Fitting a nanobody to the nitrite reductase subunit NirD

How does a binder grip a surface where acidic side chains crowd along an exposed loop, with small hydrophobic patches nearby? Burying a charge costs water that the binder must replace with suitable partners. That is the problem posed by this site on NirD, the small subunit of nitrite reductase from Actinomycetes.

The target sequence: MTVLTRETHSTAVETLTWTPVVEEHRLERDVGAAALLKGRHIALYRTWNDRLYASSNVDPDTGASVLSRGIVGESGGVPTIASPLLKAVFNLETGECLTNDELSVETYPVRVVDGIIQVGLDF

The starting binder, a 119-residue nanobody: QVQLVESGGGLVQAGGTLKLSCAASGSTSNIYAMAWYRQAPGKQRELVASINSYGSTYYADSVKGRFTISKDNAENTLYLRMNSLKPEDTAVYYCKAFARRGDYTTKYWGQGTQVTVSS

Structure prediction before any mutation:
């Protein structure tokens, strides 16, 4: 017997609204950029190996919209962002804080279409 | 409010397998990531594995290749399949959920389930 409500699942990629943000070439390696998308403060990042990531720009430790100004890096093979304010380090793939198990940020899928970076949002 | 209930822990010999479950109930639609943590006596709680709502996963180096995290979205249940268990995997294992609340994250912890690996 399946659940009566068919939409009990978390968001699948195909149901996302893909919002264009910026041309791919304008985002430098190891640098973040901030955008306001659908009323939310979102950060984009490009790593040294040309992978793209997106997260909330809001530092959950302080409530300030500053994560894009942090240090893009790598820890244990995963891409990271270190907050510029209080040193919290977040996994850019899954969002957990590697330095404080009380913190997390939401991350979002990213794609490039016709040279434009797009962020997938479920809101 | 989200409630998390872990199960599946127990005593197992080294080299054995266990599958942990974490059933999530309540207001689960805003959960964007879930994770397993563990805490051995006298040690800090450590992240074991995580999964986000898009299927991306993370594993601590100490468990890579041995543990598999997964989530059944229809049942709102998080799993951790633990193979090739070692005595150093002995710990209380906790389920954690991260839920969107506006610009903020609300976090929820389960009560934990004990895993004991005998040599």
């Amino acid at each position: 017997m399946t659940v009566l409500t068919r939409e009990t699942h978390s968001t699948a990629v195909e149901t996302l609204t893909w919002t264009p943000v910026v041309e791919e070439h304008r985002l430098e390696r190891d640098v973040g950029a901030a955008a306001l998308l659908k009323g939310r403060h979102i950060a984009l990042y490009r790593t040294w190996n040309d992978r793209l990531y997106a997260s909330s720009n809001v530092d959950p430790d302080t409530g300030a919209s500053v994560l894009s100004r942090g240090i893009v890096g790598e820890s244990g093979g995963v891409p990271t962002i270190a907050s510029p304010l209080l040193k919290a380090v977040f996994n850019l793939e899954t969002g957990e804080c590697l330095t404080n198990d009380e913190l997390s940020v939401e991350t979002y899928p990213v794609r490039v279409v016709d040279g434009i970076i797009q962020v997938g949002l479920d809101f | 409010q989200v409630q998390l209930v872990e199960s599946g822990g127990g005593l197992v010999q080294a080299g054995g397998t266990l599958k942990l479950s974490c059933a999530a109930s309540g207001s689960t639609s805003n959960i964007y990531a879930m994770a397993w943590y563990r805490q051995a006596p006298g040690k800090q709680r450590e992240l074991v594995a995580s999964i986000n709502s898009y299927g991306s996963t993370y594993y601590a180096d100490s468990v890579k290749g041995r543990f598999t995290i997964s989530k059944d979205n229809a049942e709102n249940t998080l799993y951790l399949r633990m193979n090739s268990l070692k005595p150093e995997d002995t710990a209380v294992y906790y389920c954690k959920a991260f839920a969107r609340r506006g610009d903020y994250t609300t976090k929820y912890w389960g009560q934990g389930t004990q895993v004991t690996v005998s040599s």

No experiment stands behind these structures or binding outcomes; all are computed predictions. Residues are numbered sequentially along each chain, without an antibody numbering scheme. Every substitution is in the binder, and each variant is built on and compared with the reference, the best design so far.

Does Arg100→Lys improve predicted binding? In CDR3, Arg100 forms salt bridges with target Glu106 and Asp122, close to the like-charged target Arg40. No, predicted binding is far worse, and the starting design remains the reference. The variant has no reliable pose. Lysine keeps the charge, so arginine's broad guanidinium group is probably needed to span both carboxylates.

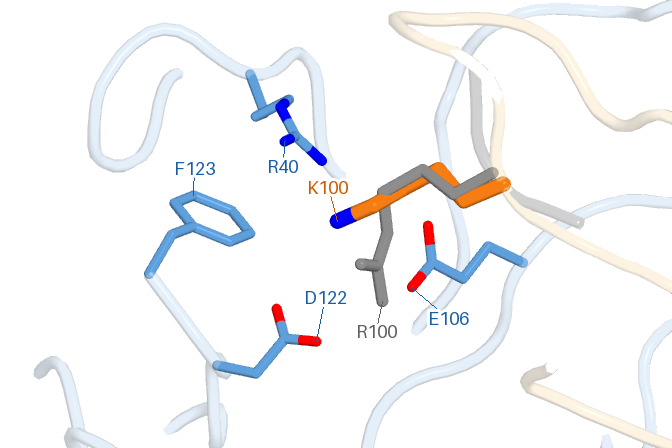
Arg100→Lys near target Arg40, Glu106 and Asp122, with the old side chain gray, the new one orange and target residues blue. Dashes in these pictures mark polar contacts in a single prediction; the text counts only contacts that most of the models share.

Is Tyr32→Arg expected to hurt or help binding? This CDR1 tyrosine hydrogen-bonds to target Ser104 and rests against Val105 and Glu106. It helps, and the variant becomes the reference. Arg32 keeps the Glu106 contact and adds a salt bridge to target Asp122, while binder Tyr37 and Lys96 gain polar bonds to target Glu96. A second cation likely suits this acidic patch.

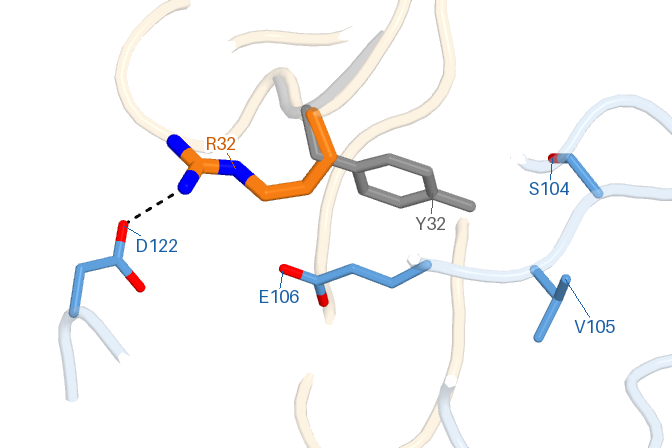
Tyr32→Arg beside target Ser104, Val105, Glu106 and Asp122.

Can we order Asn52→Gln without expecting to lose binding? In CDR2, Asn52 hydrogen-bonds to the backbone of target Glu93. No, predicted binding drops sharply. No dependable pose emerges, perhaps because the extra methylene pushes the amide past its partner in this version of the interface.

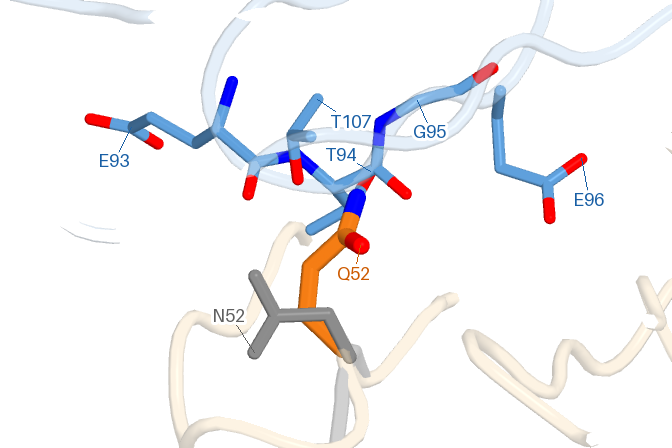
Asn52→Gln laid onto the reference pose, near target Glu93, Thr94 and Thr107.

Does Lys96→His cost any predicted binding? At the base of CDR3, Lys96 forms a salt bridge with target Glu96 and a hydrogen bond to the Asp101 backbone. Yes, it costs a great deal, and the complex cannot be modelled with confidence. Histidine is shorter and mostly neutral, so it probably replaces neither interaction.

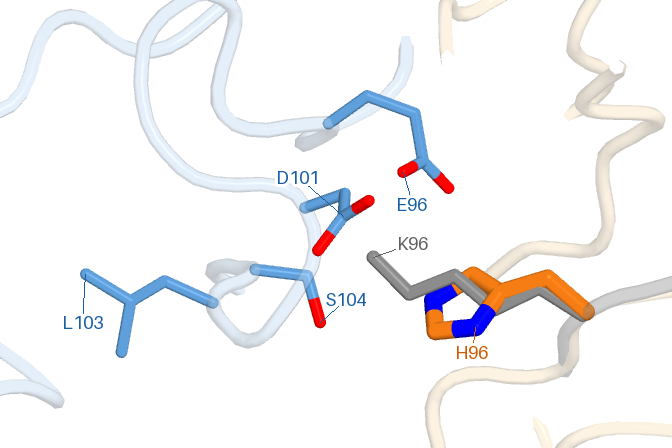
Lys96→His laid onto the reference pose, near target Glu96, Asp101 and Ser104.

Does Tyr54→Trp improve modelled binding? This CDR2 tyrosine lies against target Leu16 and Pro109. No, it makes binding worse. Trp54 keeps both contacts, reaches target Tyr108 and hydrogen-bonds to the Thr107 backbone. These contacts do not explain the loss, a reminder that touching more need not mean fitting better.

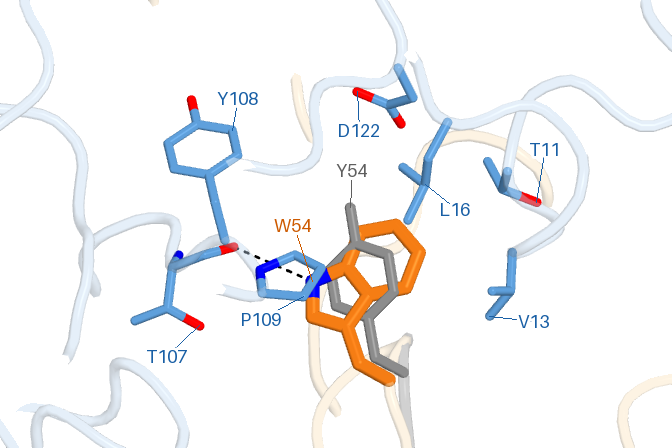
Tyr54→Trp among target Leu16, Thr107, Tyr108 and Pro109.

Does Phe98→Asp hurt or help predicted binding? In CDR3, Phe98 leans on target Ser104. It helps, and this variant is the new reference. Asp98 hydrogen-bonds to that serine, which may suit a polar spot better than a phenyl ring does. The gain comes despite the like charge of target Glu96 nearby. Elsewhere, binder Lys96 loses both its polar bonds, Tyr37 gives up its bond to target Glu96 while Ser50 gains one, and Asn52 settles against target Thr94.

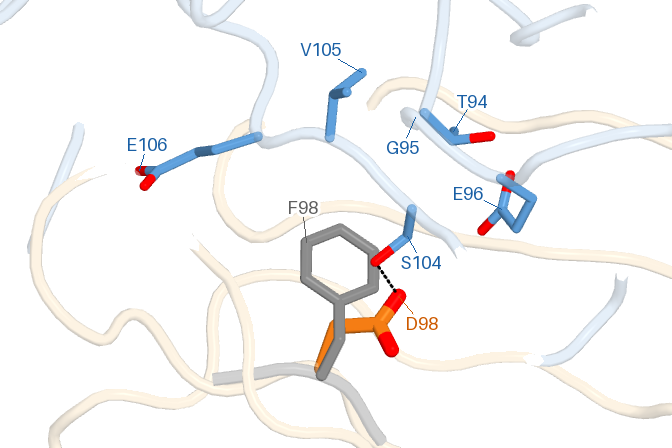
Phe98→Asp near target Glu96, Ser104 and Glu106.

Is Tyr58→Glu safe to order, as far as predicted binding goes? In CDR2, Tyr58 covers target Val78 and Asn91. No, binding likely falls a long way, and the binder's placement becomes uncertain. A plausible reason is that glutamate removes the aromatic cover and brings negative charge near target Glu93.

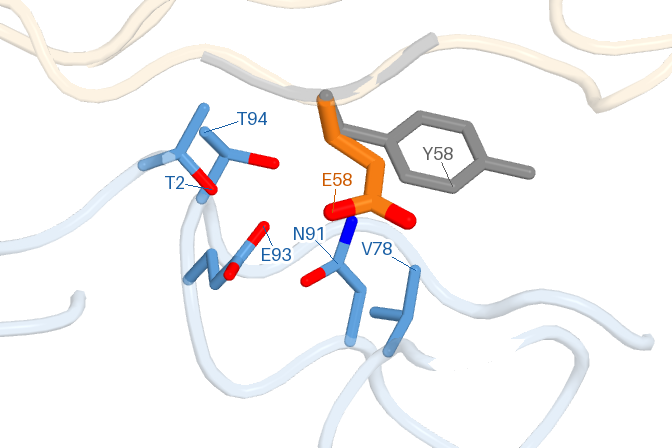
Tyr58→Glu laid onto the reference pose, near target Val78, Asn91 and Glu93.

Does Tyr54→Gln cost anything in computed binding? Tyr54 now touches target Ala12, Val13, Leu16 and Pro109. Yes, the loss is large, with no trustworthy pose. A flexible amide is probably a poor substitute for a ring on this nonpolar patch. Since tryptophan also falls short, though by less, ring size or shape seems to matter too.

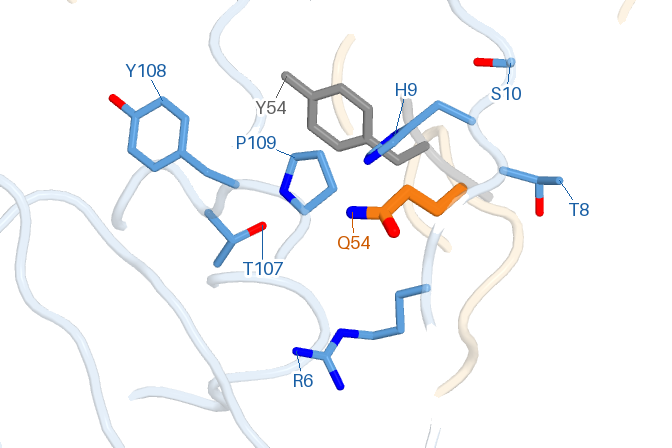
Tyr54→Gln with target Thr107, Tyr108 and Pro109.

Do Lys96→Trp and Lys107→Ile together improve predicted binding? In the current reference, Lys96 only grazes target Glu96, Asp101, Leu103 and Ser104, while Lys107 of CDR3 lies against target Glu102. No, they make it far worse, and no convincing complex forms in the model. Removing two cations beside an acidic loop is a likely cause, but neither substitution can be blamed alone.

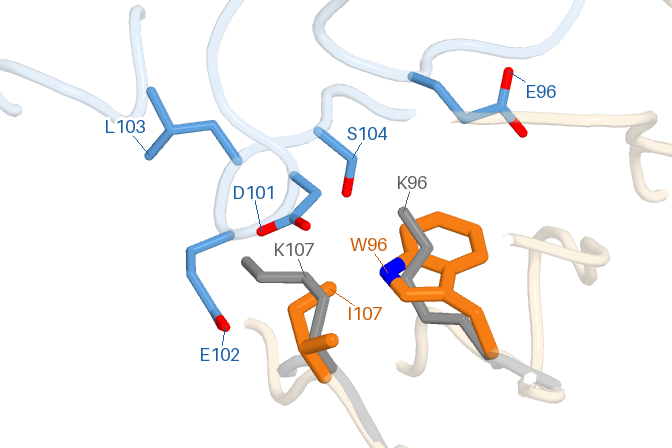
Lys96→Trp and Lys107→Ile laid onto the reference pose, near target Glu96, Asp101 and Glu102.

Does Asn52→Gln hurt or help predicted binding in the reference that carries Asp98? Here Asn52 hydrogen-bonds to target Thr107 and the Glu93 backbone, and touches Thr94. It helps, and the variant becomes the reference. Gln52 keeps the Thr107 bond and moves its backbone bond to target Thr94. Binder Tyr54 gains a bond to Thr107 and Tyr37 regains one to target Glu96, while Ser50 loses its bonds to Thr94 and Glu96. Only Phe98→Asp separates this from the earlier glutamine variant, so that substitution apparently adjusts the interface to suit a longer amide.

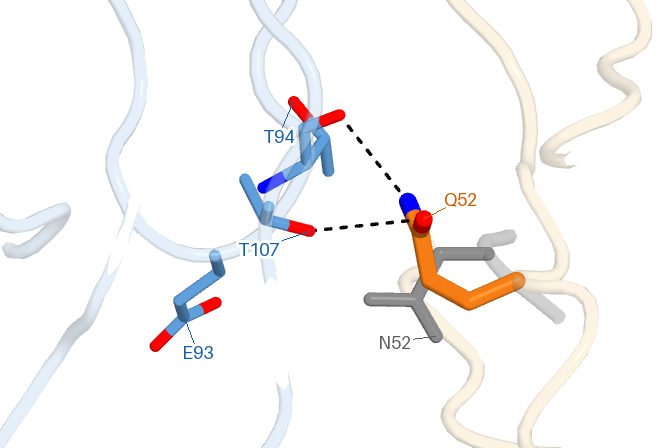
Asn52→Gln beside target Glu93, Thr94 and Thr107.

Can we order Tyr58→Leu with Asp103→Phe and expect to keep binding? Tyr58 rests on target Val78, Glu93 and Thr94, and Asp103 of CDR3 forms a salt bridge with target Arg40 and touches Val58. No, predicted binding drops steeply. Leu58 no longer reaches Val78, and Phe103 lies against Arg40 and Val58 without the salt bridge. The pose shifts, and framework Tyr37 and Arg45 lose contacts with the target's acidic loop. Either substitution, or both, could be responsible.

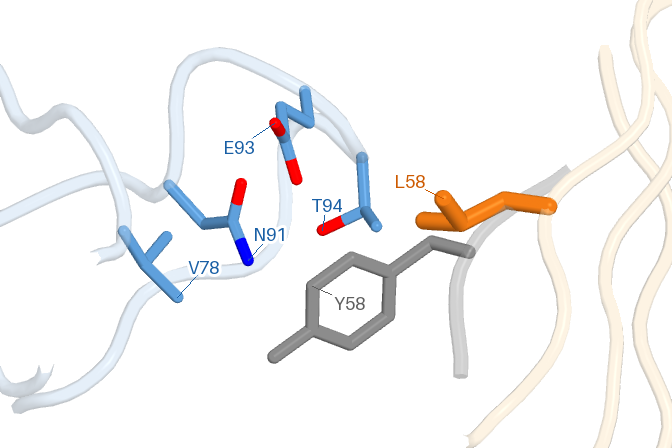
Tyr58→Leu near target Val78, Asn91, Glu93 and Thr94.

Does pairing Tyr54→Ser with Asp98→Tyr cost any predicted binding? Tyr54 hydrogen-bonds to target Thr107 and lies along Tyr108 and Pro109, while Asp98 bonds to target Ser104. Yes, much is lost, and the pose is unresolved. Serine removes a ring that seems useful, and tyrosine restores bulk where aspartate has done better than phenylalanine. Their shares cannot be separated.

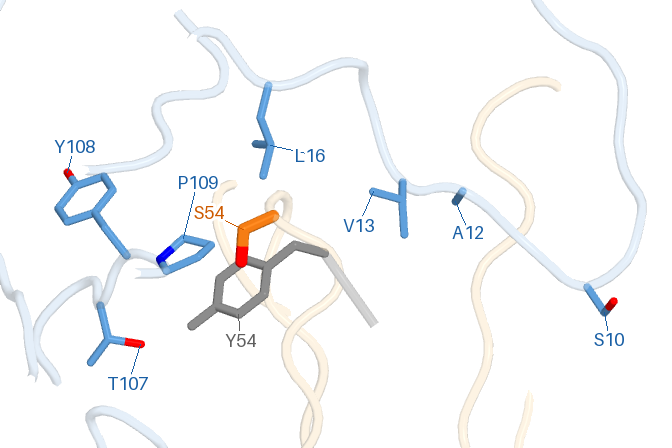
Tyr54→Ser near target Leu16, Thr107, Tyr108 and Pro109.

Do Asp103→Leu and Lys107→Asn together improve modelled binding? Asp103 pairs with target Arg40 and touches Val58. Lys107 now forms a salt bridge with target Glu96, touches Glu102 and Leu103, and hydrogen-bonds to Ser104. Yes, they improve it, and both join the reference. The binder's Leu103 rests against target Arg40, Asn107 keeps the Ser104 bond, and Lys96 recovers its bond to the target Asp101 backbone. Two salt bridges disappear, so they may have barely repaid the cost of shedding water. Neither substitution can take the credit alone.

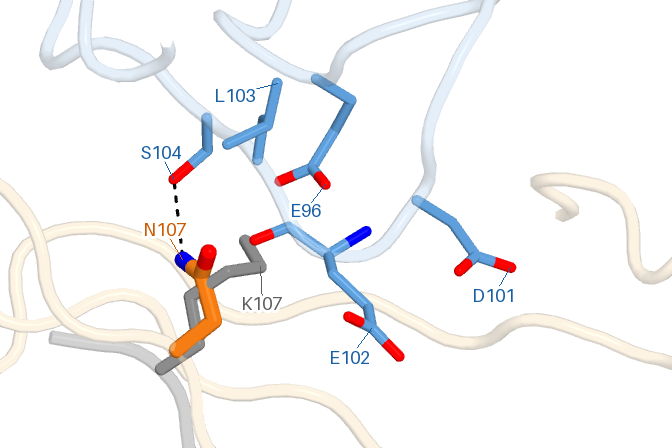
Lys107→Asn near target Glu96, Glu102 and Ser104.

Is Arg100→Tyr expected to hurt or help binding? Arg100 still bridges target Glu106 and Asp122, and also touches Phe123. It hurts badly, leaving no credible pose. Tyrosine cannot form those salt bridges. Taken with the lysine variant, this suggests the position needs both arginine's charge and its shape.

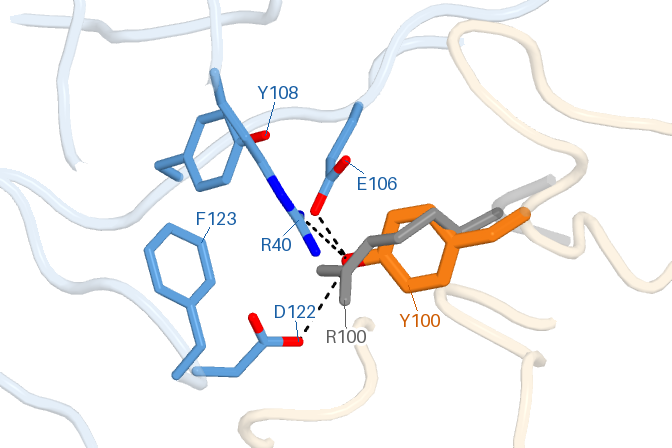
Arg100→Tyr among target Arg40, Glu106, Asp122 and Phe123.

Can we order Lys96→Tyr without worrying about predicted binding? Lys96 again pairs with target Glu96 and bonds to the Asp101 backbone. No, binding likely drops severely, and the binder cannot be placed reliably. As with histidine, a ring probably cannot stand in for a slender cation between these acidic residues.

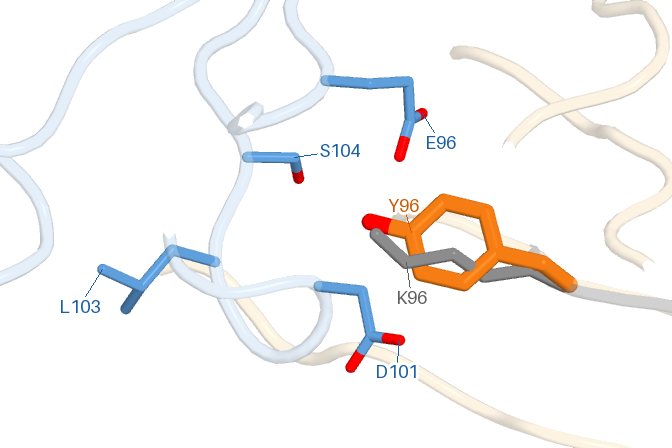
Lys96→Tyr laid onto the reference pose, near target Glu96, Asp101 and Ser104.

Does Tyr104→Asn cost any computed binding? This CDR3 tyrosine sits against target Val58 and Gly63. There is no real cost; binding holds, and the reference is unchanged. Asn104 keeps Val58 and touches Pro60 in place of Gly63, so the ring appears dispensable here.

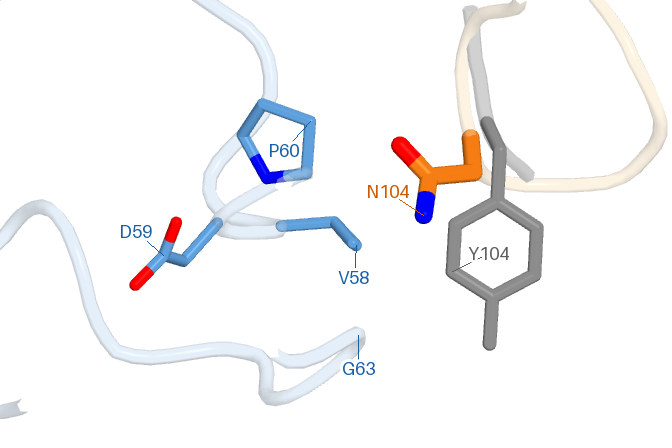
Tyr104→Asn near target Val58, Pro60 and Gly63.

Does Gly102→Asp improve predicted binding? In CDR3, Gly102 hydrogen-bonds through its backbone to target Arg40. No, it is roughly neutral, so glycine stays. Asp102 keeps the backbone bond but adds no salt bridge to the arginine, which may be why its charge brings nothing.

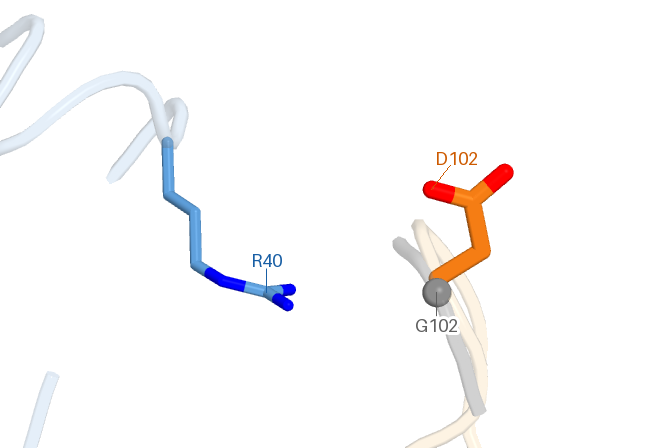
Gly102→Asp beside target Arg40.

Does Gly102→Phe hurt or help predicted binding? The glycine's contact is the same backbone bond to target Arg40. It does neither, and the reference stands. Phe102 preserves that bond too. With both an acid and a ring tolerated, the main chain seems to do the work.

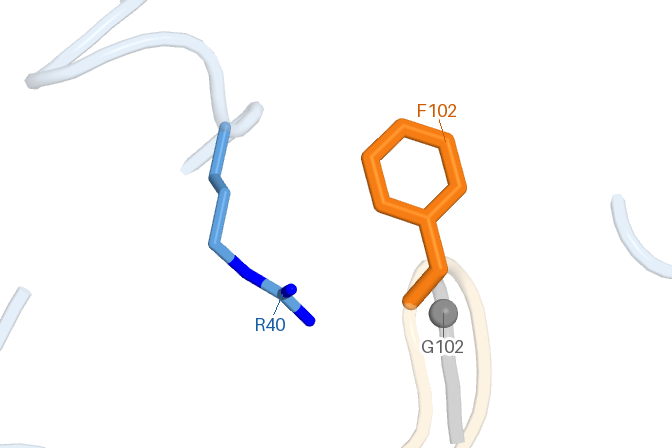
Gly102→Phe beside target Arg40.

The best design overall carries Tyr32→Arg, Asn52→Gln, Phe98→Asp, Asp103→Leu and Lys107→Asn. It is predicted to bind far better than the starting nanobody, and its interface is modelled with confidence.

Its sequence: QVQLVESGGGLVQAGGTLKLSCAASGSTSNIRAMAWYRQAPGKQRELVASIQSYGSTYYADSVKGRFTISKDNAENTLYLRMNSLKPEDTAVYYCKADARRGLYTTNYWGQGTQVTVSS

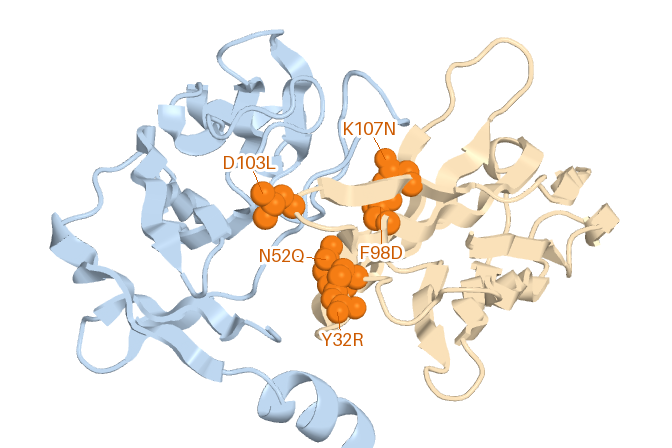
The final complex, with the target pale blue, the binder pale orange and side chains that differ from the start as orange spheres.

What does this target want from a binder? The predictions favor well-placed cations: Arg100 across target Glu106 and Asp122, Arg32 beside Asp122, and Lys96 between target Glu96 and the Asp101 backbone. Framework Tyr37, Arg45, Leu47 and Trp109 also meet that acidic loop, though none is varied here. The predictions favor tyrosine at binder position 54, by target Tyr108 and Pro109, and at 58, over target Val78. Target Ser104 seems to suit small hydrogen-bonding partners, namely Asp98 and Asn107, the latter supported only together with the binder's Leu103. Glutamine at 52 is favored with Asp98 present, but not with Phe98. Binder positions 102 and 104 tolerate the substitutions tried.

The predictions argue against replacing Arg100, even with lysine, against rings at 96, against an acid at 58, and against either enlarging the ring at 54 or removing it. They also caution that extra contacts and salt bridges do not guarantee a better design, and that a substitution's worth can depend on the rest of the interface.